User: A histidine sits midway along an exposed strand of my target, the GH36 C-terminal domain-containing protein from an unclassified Arthrobacter. I have a 63-residue minibinder modelled against it.

Target: MDGQDSNVLAHGVVSWDRSRAIFAAAALDSHYPDPAGRLKLRGLDPDATYRVEPVFPGTTPSGLLPPAWWGQPTAAGQAIEGSALRGAVQNDVTFPGRSFHGSVLAKVGVASPRIHPDQVVLYRVTKTG

Starting binder: DSSRRSRAIRIIYTALRLFLSEQGVPPPDFSPDDDDDDEEAFKKLLSFFSKSSKFRVFRYFVR

The two are predicted to dock like this:
Amino acid sequence: MDGQDSNVLAHGVVSWDRSRAIFAAAALDSHYPDPAGRLKLRGLDPDATYRVEPVFPGTTPSGLLPPAWWGQPTAAGQAIEGSALRGAVQNDVTFPGRSFHGSVLAKVGVASPRIHPDQVVLYRVTKTG
Amino acid sequence: DSSRRSRAIRIIYTALRLFLSEQGVPPPDFSPDDDDDDEEAFKKLLSFFSKSSKFRVFRYFVR
Repeated sequence: MDGQDSNVLAHGVVSWDRSRAIFAAAALDSHYPDPAGRLKLRGLDPDATYRVEPVFPGTTPSGLLPPAWWGQPTAAGQAIEGSALRGAVQNDVTFPGRSFHGSVLAKVGVASPRIHPDQVVLYRVTKTG
Repeated sequence: DSSRRSRAIRIIYTALRLFLSEQGVPPPDFSPDDDDDDEEAFKKLLSFFSKSSKFRVFRYFVR
């Protein structure tokens, strides 16, 4: 296994009308000190606009370093510092995410978080225009 | 670590079932066999999505 096989495996499920999707990115190997490459999202409408929101059913992974585009996290309705996510597992965390043009998601992708091997990040994708 | 991988698979599995619920699609009504491990249950769910006319499924490595 060489370094060209990538350190992230993605799974995506896209509704047939391309209005909604969920993508999962699982880290396979350490990416210290560099984050994994940008995650391109397949199967979306390249001419549409999408909101991409990180989601955590339950708790955030330990050691999470979010990329800037995830925005200010909140827990229990209050803003929390990103450093708290790196030091401890957090329940009910919400990130606002960001809107992207479908062509950007397909051709450029979005910056990846830093996470440990075998951890996963989930993205809810919703067509907005 | 196999326990960490199993946790990752369970997280993805749960998210996919929640996605089905959000789409108004009843999740597949098959309980995993008592012998199914998390990976087998996950593969069954991905197969369900792949056979459905309502979804497209993608699996790929990030470069």

How do they meet?

Reply: That histidine is His11. The binder pairs a strand with the target's, from Val8 to Val14, and lays its first helix across the neighbouring sheet. Every structure and shift in binding here is computed, not measured. The reference is the best design so far, initially your starting binder. Changed residues are always the binder's, and the partners they touch are the target's.

User: Take alanine 15 to serine, arginine 59 to threonine and tyrosine 60 to tryptophan. Ala15 touches Leu122, and Arg59 touches Leu9 and His11. Tyr60 lies against Ala10, Phe23, Lys40 and Arg42, hydrogen-bonding to the Lys40 backbone. Would binding suffer?

Reply: Yes, it is predicted to suffer. The pose shifts, Ser15 moves to Val120, and Trp60 loses Lys40, though Thr59 keeps a hydrogen bond to His11. A polar serine may suit the greasy sheet poorly, but the changes cannot be separated.

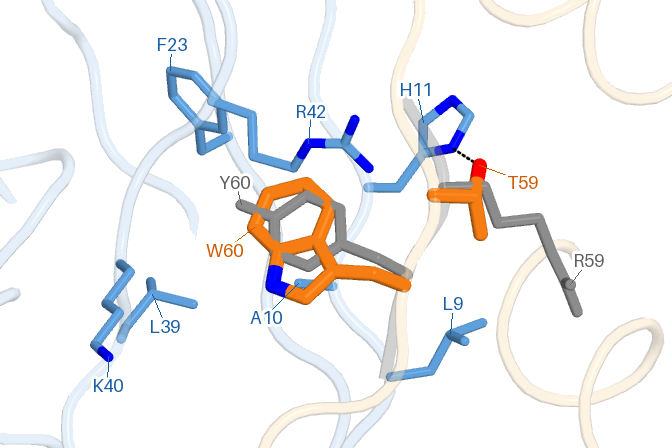
Tyrosine 60 to tryptophan and arginine 59 to threonine near His11, Phe23 and Lys40, with old side chains gray, new ones orange and target residues blue. Only one of the repeated predictions is pictured each time, with dashes for its possible hydrogen bonds; some don't hold up in repeat predictions, and the text doesn't count them.

User: Try phenylalanine 55 to threonine, tyrosine 60 to glutamine and valine 62 to serine. Phe55 rests on Val13, and Val62 on Val8 and Gly37. True or false: this binds less tightly than the reference.

Reply: True, far less tightly by prediction. No reliable pose emerges, perhaps because the strand trades so much hydrophobic surface for polar groups.

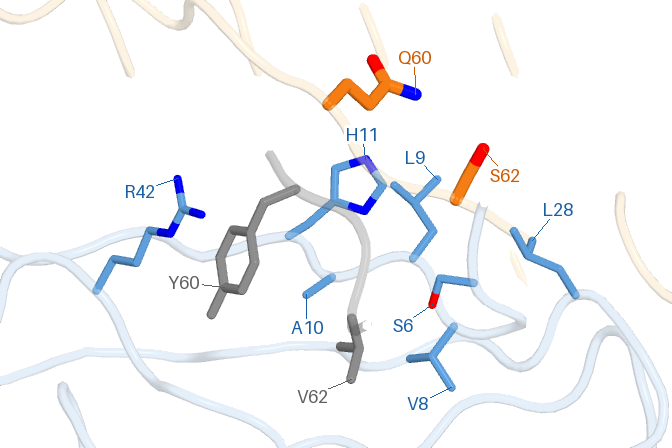
Tyrosine 60 to glutamine and valine 62 to serine, overlaid on the earlier pose near Val8, Ala10 and Arg42.

User: I need to at least match the reference. Glu22 forms a salt bridge with Arg124, and Phe42 leans on His11. Does glutamate 22 to threonine with phenylalanine 42 to asparagine clear that bar?

Reply: No, it is predicted to fall far short. Neither new residue holds a contact, and the first helix's contacts rearrange. Losing the charge pair is a plausible cause.

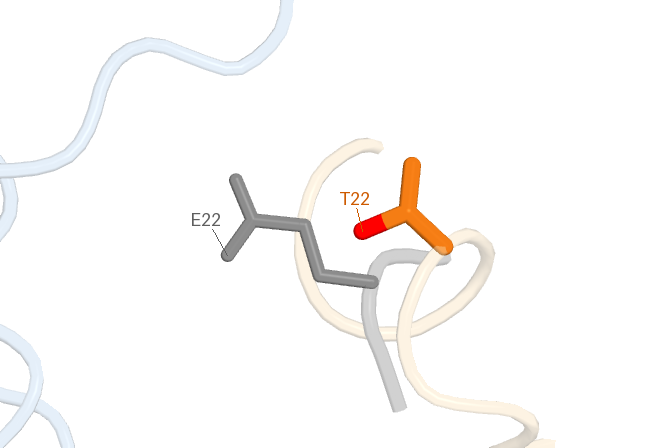
Glutamate 22 to threonine, with the old binder overlaid on the new pose and no target residue near enough to draw.

User: Leu16 touches Val13. Phe58 touches Val14, Arg42 and Gly43. Would leucine 16 to glutamate with phenylalanine 58 to tyrosine hurt binding?

Reply: Yes, modelled binding weakens. Tyr58 keeps the same partners, and Glu16 adds a hydrogen bond to His11. That bond may not repay the cost of putting a charge against Val13.

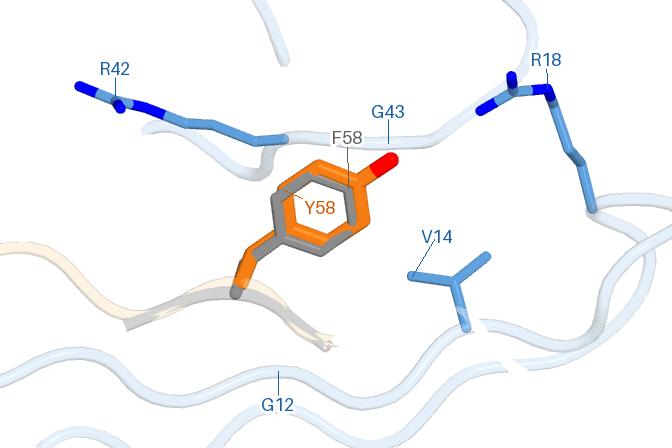
Phenylalanine 58 to tyrosine beside Val14, Arg42 and Gly43.

User: Consider arginine 59 to serine, tyrosine 60 to glycine and phenylalanine 61 to tyrosine, where Phe61 covers Leu9 and Leu28. True or false: binding is weaker.

Reply: True, in the prediction. Ser59 only grazes the target, Tyr61 turns to Gln4, and Gly60 keeps just its backbone bond to Ala10. Vacating the space beside Phe23 probably matters.

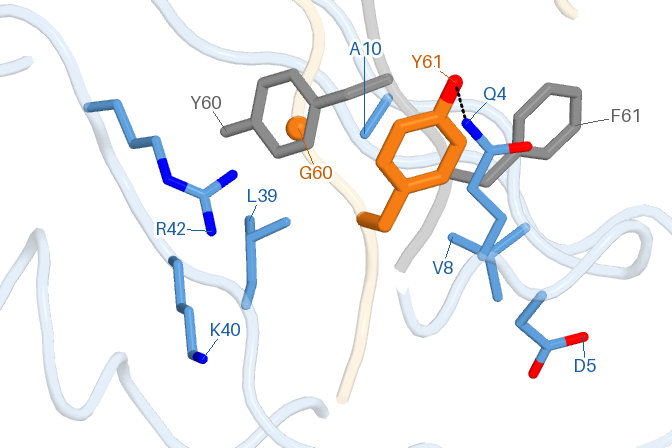
Tyrosine 60 to glycine and phenylalanine 61 to tyrosine near Gln4, Ala10 and Arg42.

User: Arg56 touches Trp16 and sits near the like-charged Arg18. Does arginine 56 to tyrosine with tyrosine 60 to valine measure up to the reference?

Reply: No, its computed binding is far weaker. Tyr56 keeps its partners without the repulsion, but Val60 reaches only Ala10. Valine seems too short to replace a ring here.

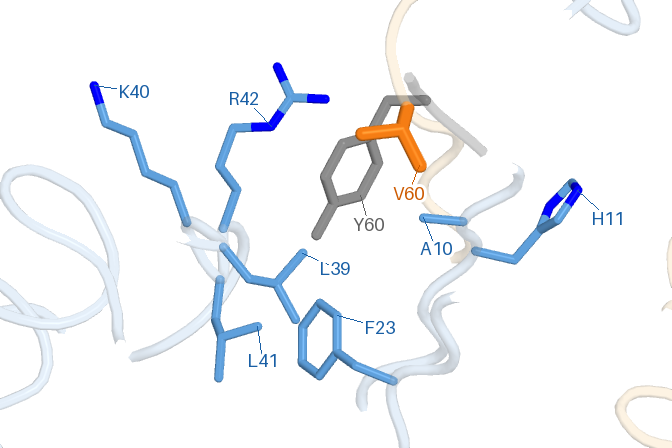
Tyrosine 60 to valine near Ala10, Phe23, Lys40 and Arg42.

User: Gln23 touches Arg20, and Phe61 has Leu9 and Leu28. With glutamine 23 to asparagine and phenylalanine 61 to proline, would binding suffer?

Reply: Yes, it is expected to. Asn23 merely brushes Arg20, and Pro61 has no lasting contact. Proline lacks a backbone NH and fits strands poorly, so it may disturb the pairing.

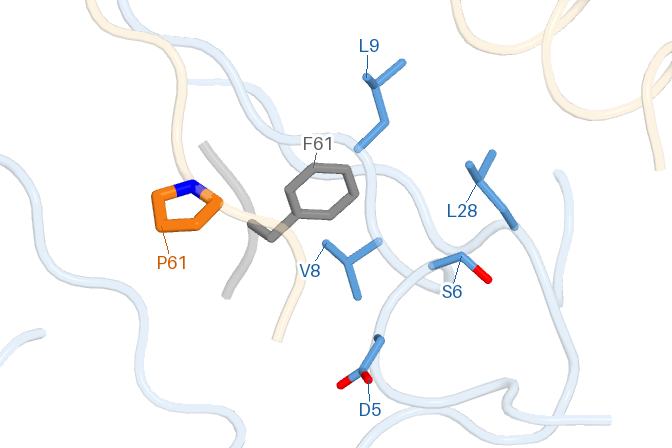
Phenylalanine 61 to proline near Val8, Leu9 and Leu28.

User: Now phenylalanine 42 to valine and phenylalanine 61 to isoleucine, replacing the rings on His11 and on Leu9 and Leu28. True or false: the grip loosens.

Reply: False; predicted binding is roughly equal. Val42 loses His11, while Ile61 keeps Leu9. Neither ring looks essential, and the reference stays.

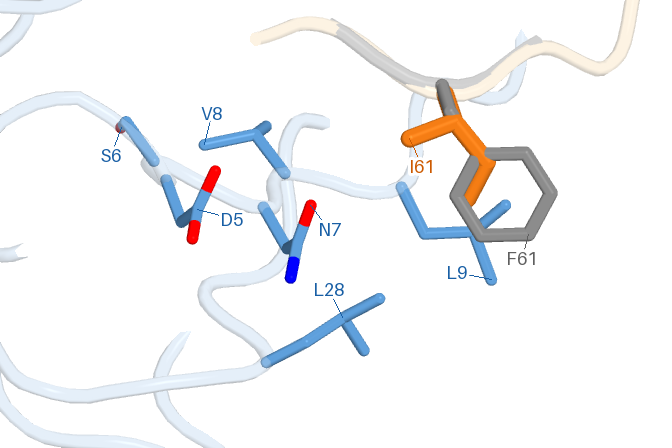
Phenylalanine 61 to isoleucine near Leu9 and Leu28.

User: Ile11 sits on Val120 and Leu122, and Arg56 on Trp16 and Arg18. Is isoleucine 11 to tyrosine with arginine 56 to tyrosine at least as good as the reference?

Reply: No, it falls short in the prediction. Both tyrosines keep the old partners, and Tyr11 adds Pro57, though the binder's Leu46 loses His11. These contacts offer no clear explanation.

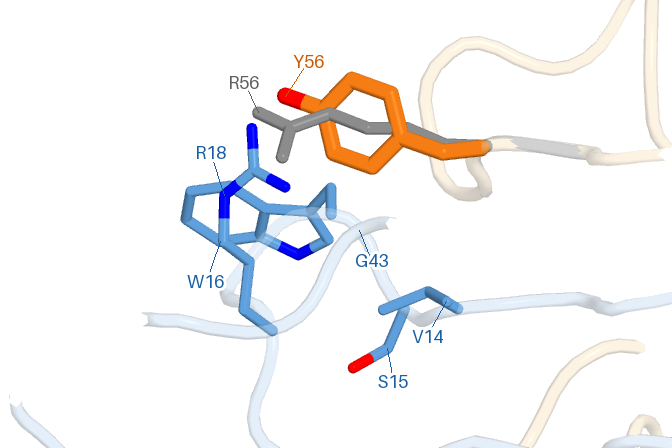
Arginine 56 to tyrosine beside Trp16 and Arg18.

User: Leu16 touches only Val13, and Asp38 has no steady partner. Would leucine 16 to phenylalanine with aspartate 38 to proline cost binding?

Reply: No, predicted binding actually improves, making this the reference. Phe16 spreads over His11, Val13, Ile22 and Ala24, probably filling space that leucine leaves open. Pro38 makes no steady contact, though it could help indirectly.

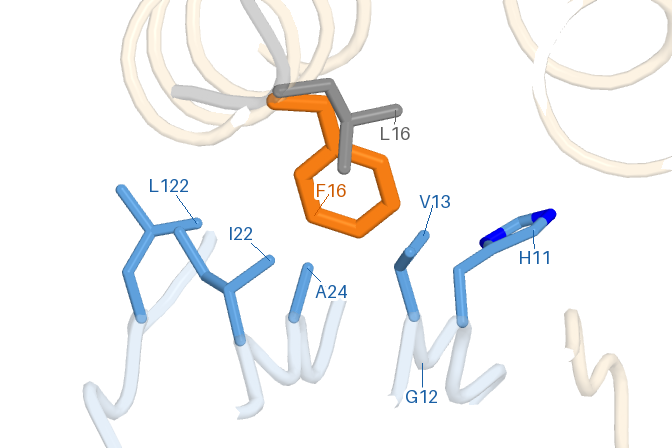
Leucine 16 to phenylalanine among His11, Val13, Ile22 and Ala24.

User: From there, take alanine 8 to methionine, isoleucine 11 to threonine and tyrosine 60 to tryptophan. Ala8 skims Asp118 and Val120, Ile11 now touches Pro57 and Val120, and Tyr60 still lies by Phe23 and Lys40. True or false: this binds less tightly.

Reply: False; it is predicted to bind more tightly and becomes the reference. Met8 reaches Ala26, Asp118, Gln119 and Val120. Thr11 keeps its partners, and Trp60 holds Ala10, Phe23 and Arg42 but loses Lys40. Methionine's reach is the likeliest gain, especially as Trp60 also appears in a weaker design, but nothing isolates it.

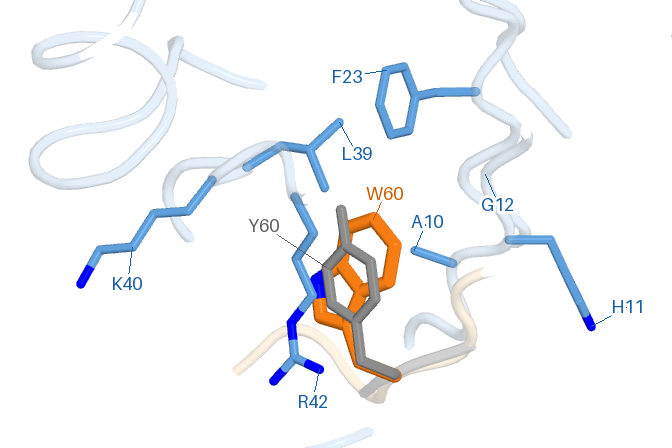
Tyrosine 60 to tryptophan near Ala10, Phe23, Lys40 and Arg42.

User: Pro32 has no steady partner, Phe42 touches His11, and Arg63 grazes Gly37. Do proline 32 to valine, phenylalanine 42 to leucine and arginine 63 to asparagine together clear the bar?

Reply: Yes, they match it in the prediction, so the reference stays. Val32 and Leu42 hold no contacts, and Asn63 hydrogen-bonds to the Gly37 backbone. These positions appear peripheral.

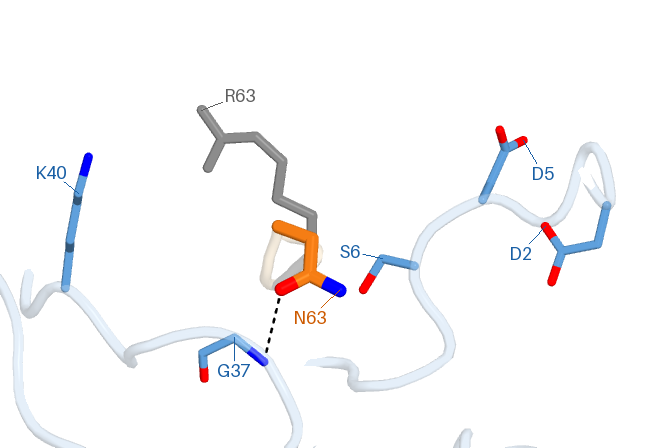
Arginine 63 to asparagine near Ser6 and Gly37.

User: Arg4 now forms a salt bridge with Asp118, while Arg63 is beside Gly37. Would arginine 4 to tyrosine with arginine 63 to glutamine weaken binding?

Reply: No, it is predicted to hold steady, leaving the reference in place. Tyr4 rests on Asp118, and Gln63 skims Asp5 and Gly37. The bridge may be dispensable because the binder's Arg5 also pairs with Asp118.

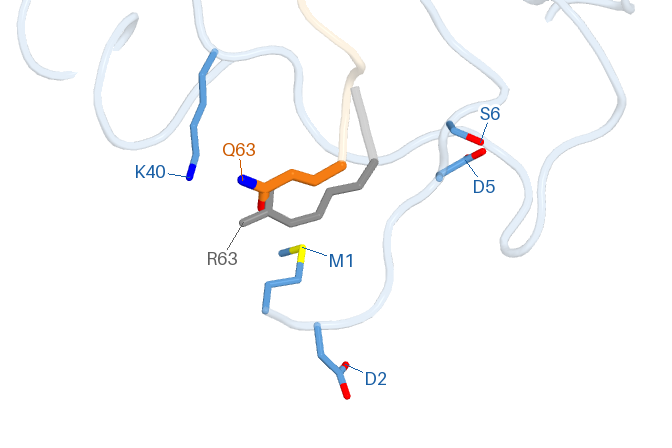
Arginine 63 to glutamine near Asp2, Asp5 and Ser6.

User: Try arginine 4 to lysine, phenylalanine 58 to valine and valine 62 to isoleucine. Arg4 pairs with Asp118, Phe58 covers Val14, Arg42 and Gly43, and Val62 touches Val8 and Leu39. True or false: binding drops.

Reply: True, and the predicted drop is large. Lys4 touches Asp118 without a bridge, and Ile62 gains contacts. Val58 keeps its backbone bond but rests only on Gly12, so the missing ring is the main suspect.

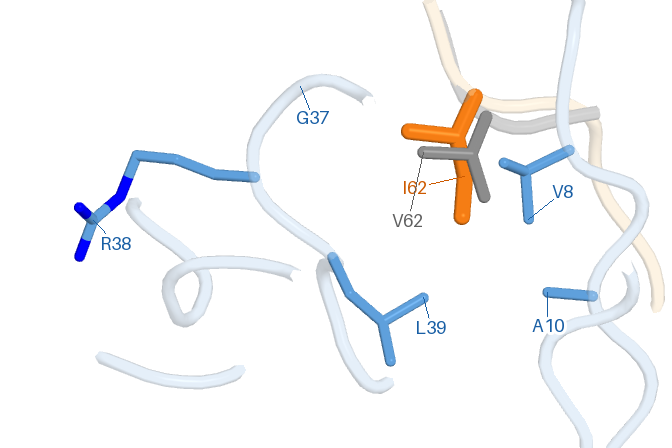
Valine 62 to isoleucine near Val8, Gly37 and Leu39.

User: Arg56 now just makes a backbone bond to Val14, Phe61 touches Ser6 and Leu9, and Arg63 brushes Gly37. Do arginine 56 to asparagine, phenylalanine 61 to tyrosine and arginine 63 to asparagine keep up with the reference?

Reply: Yes, computed binding matches it without displacing it. Asn56 keeps the backbone bond, Tyr61 keeps Leu9, and Asn63 stays marginal. The main contacts survive, which probably explains the tie.

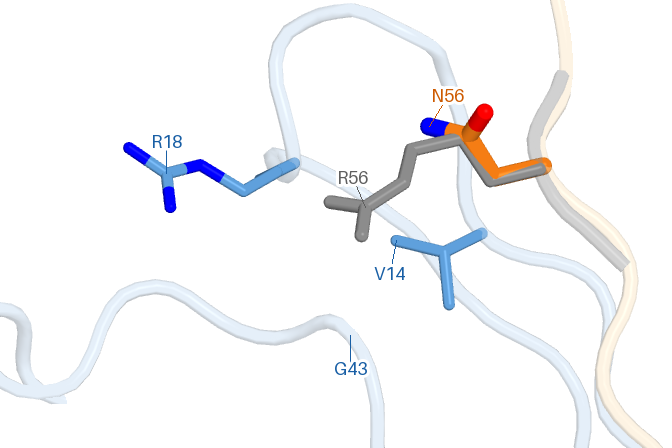
Arginine 56 to asparagine near Val14 and Arg18.

User: Phe42 leans on His11, and Phe58 on Val14, Arg42 and Gly43. Would binding suffer from phenylalanine 42 to glutamate with phenylalanine 58 to methionine?

Reply: Yes, severely, by prediction. Glu42 hydrogen-bonds to His11 and Met58 keeps the old partners, though the binder's Arg5 loses Asp118. A flexible chain may replace a flat ring poorly, or position 42 may dislike charge; the contacts don't settle it.

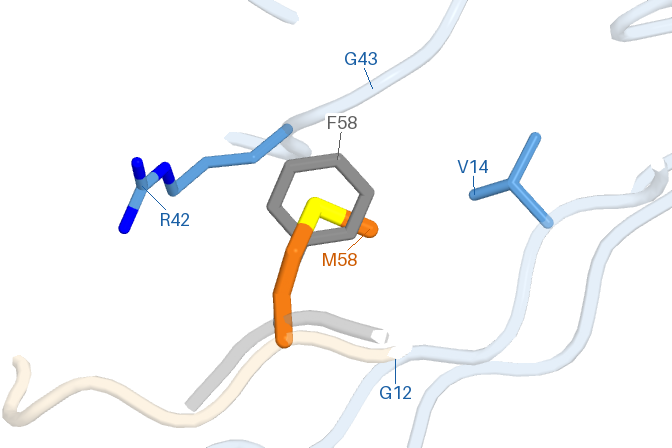
Phenylalanine 58 to methionine beside Gly12, Val14, Arg42 and Gly43.

User: Take phenylalanine 16 to methionine, glutamate 22 to glutamine and tryptophan 60 to tyrosine. Phe16 spans His11, Val13, Ile22 and Ala24, Glu22 pairs with Arg124, and Trp60 covers Ala10, Phe23 and Arg42. True or false: this is weaker.

Reply: True, far weaker as modelled. Tyr60 regains Lys40, but Met16 loses Ala24 and Gln22 lets go of Arg124. Those losses on the helix probably outweigh the gain.

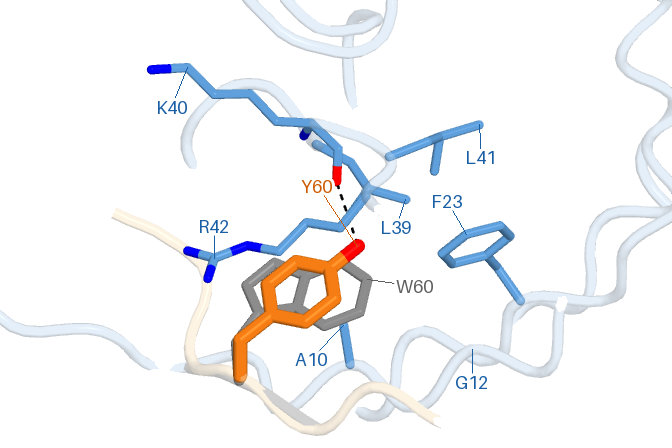
Tryptophan 60 to tyrosine near Phe23, Lys40 and Arg42.

User: Arg4 pairs with Asp118, and Phe16 and Phe55 share Val13. Do arginine 4 to serine, phenylalanine 16 to valine and phenylalanine 55 to leucine meet the bar?

Reply: No, the prediction falls far below it, with no trustworthy pose. Shrinking both rings around Val13 may hollow out the interface's hydrophobic centre.

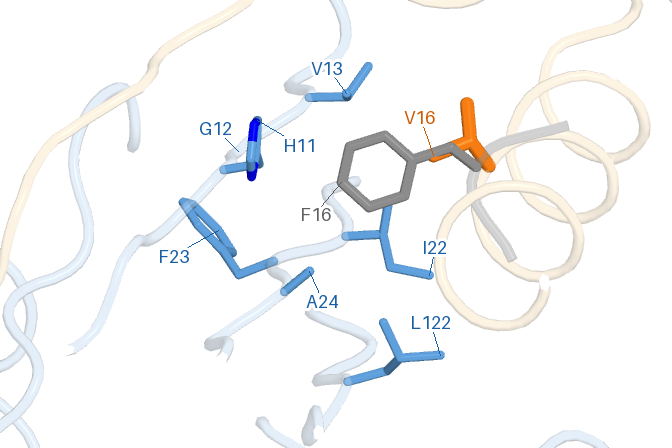
Phenylalanine 16 to valine near Val13, Ile22 and Ala24.

User: What about arginine 4 to alanine with arginine 59 to serine? They touch Asp118, and Leu9 and His11, respectively. Would binding suffer?

Reply: No, it is expected to hold steady, and the reference stays. Ala4 still touches Asp118, and Ser59 hydrogen-bonds to His11. Neither arginine seems necessary.

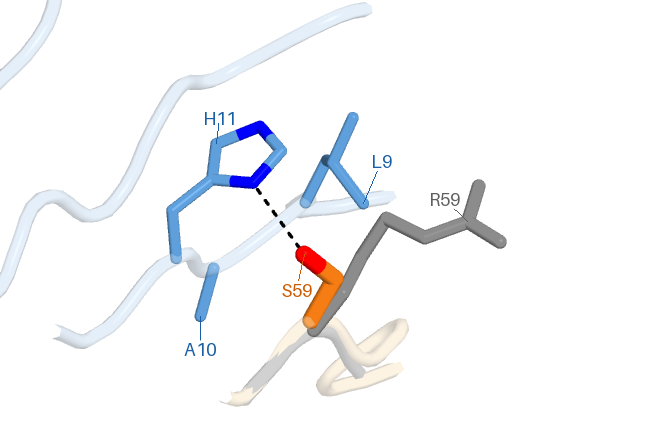
Arginine 59 to serine near Leu9, Ala10 and His11.

User: Which design is best overall, and what does this target want?

Reply: The best carries alanine 8 to methionine, isoleucine 11 to threonine, leucine 16 to phenylalanine, aspartate 38 to proline and tyrosine 60 to tryptophan. It is predicted to bind far better than the start, with a confidently modelled interface.

Final binder: DSSRRSRMIRTIYTAFRLFLSEQGVPPPDFSPDDDDDPEEAFKKLLSFFSKSSKFRVFRWFVR

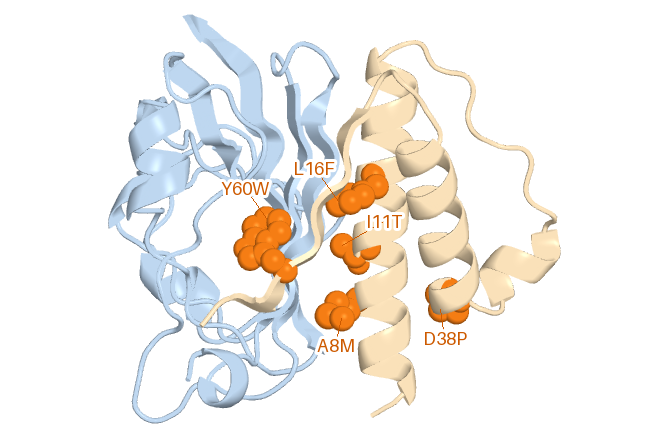
The final complex, with the target pale blue, the binder pale orange and side chains that differ from the start as orange spheres.

The predictions favor a binder strand paired with the target's Val8 to Val14, carrying phenylalanine at 58 against Val14 and Arg42, and tyrosine or tryptophan at 60 beside Phe23. They favor the binder's Phe16, Phe19 and Phe55 around the target's Val13, a long hydrophobic side chain at 8 reaching Ala26 and Val120, and glutamate at 22 facing Arg124. Binder positions 4, 59 and 63 look forgiving, while 42 and 61 accept other hydrophobic residues.

The predictions disfavor small or polar replacements for the central rings, glutamate at 16 or 42, and proline in the strand. Because every design combines changes, each single-position preference remains an inference.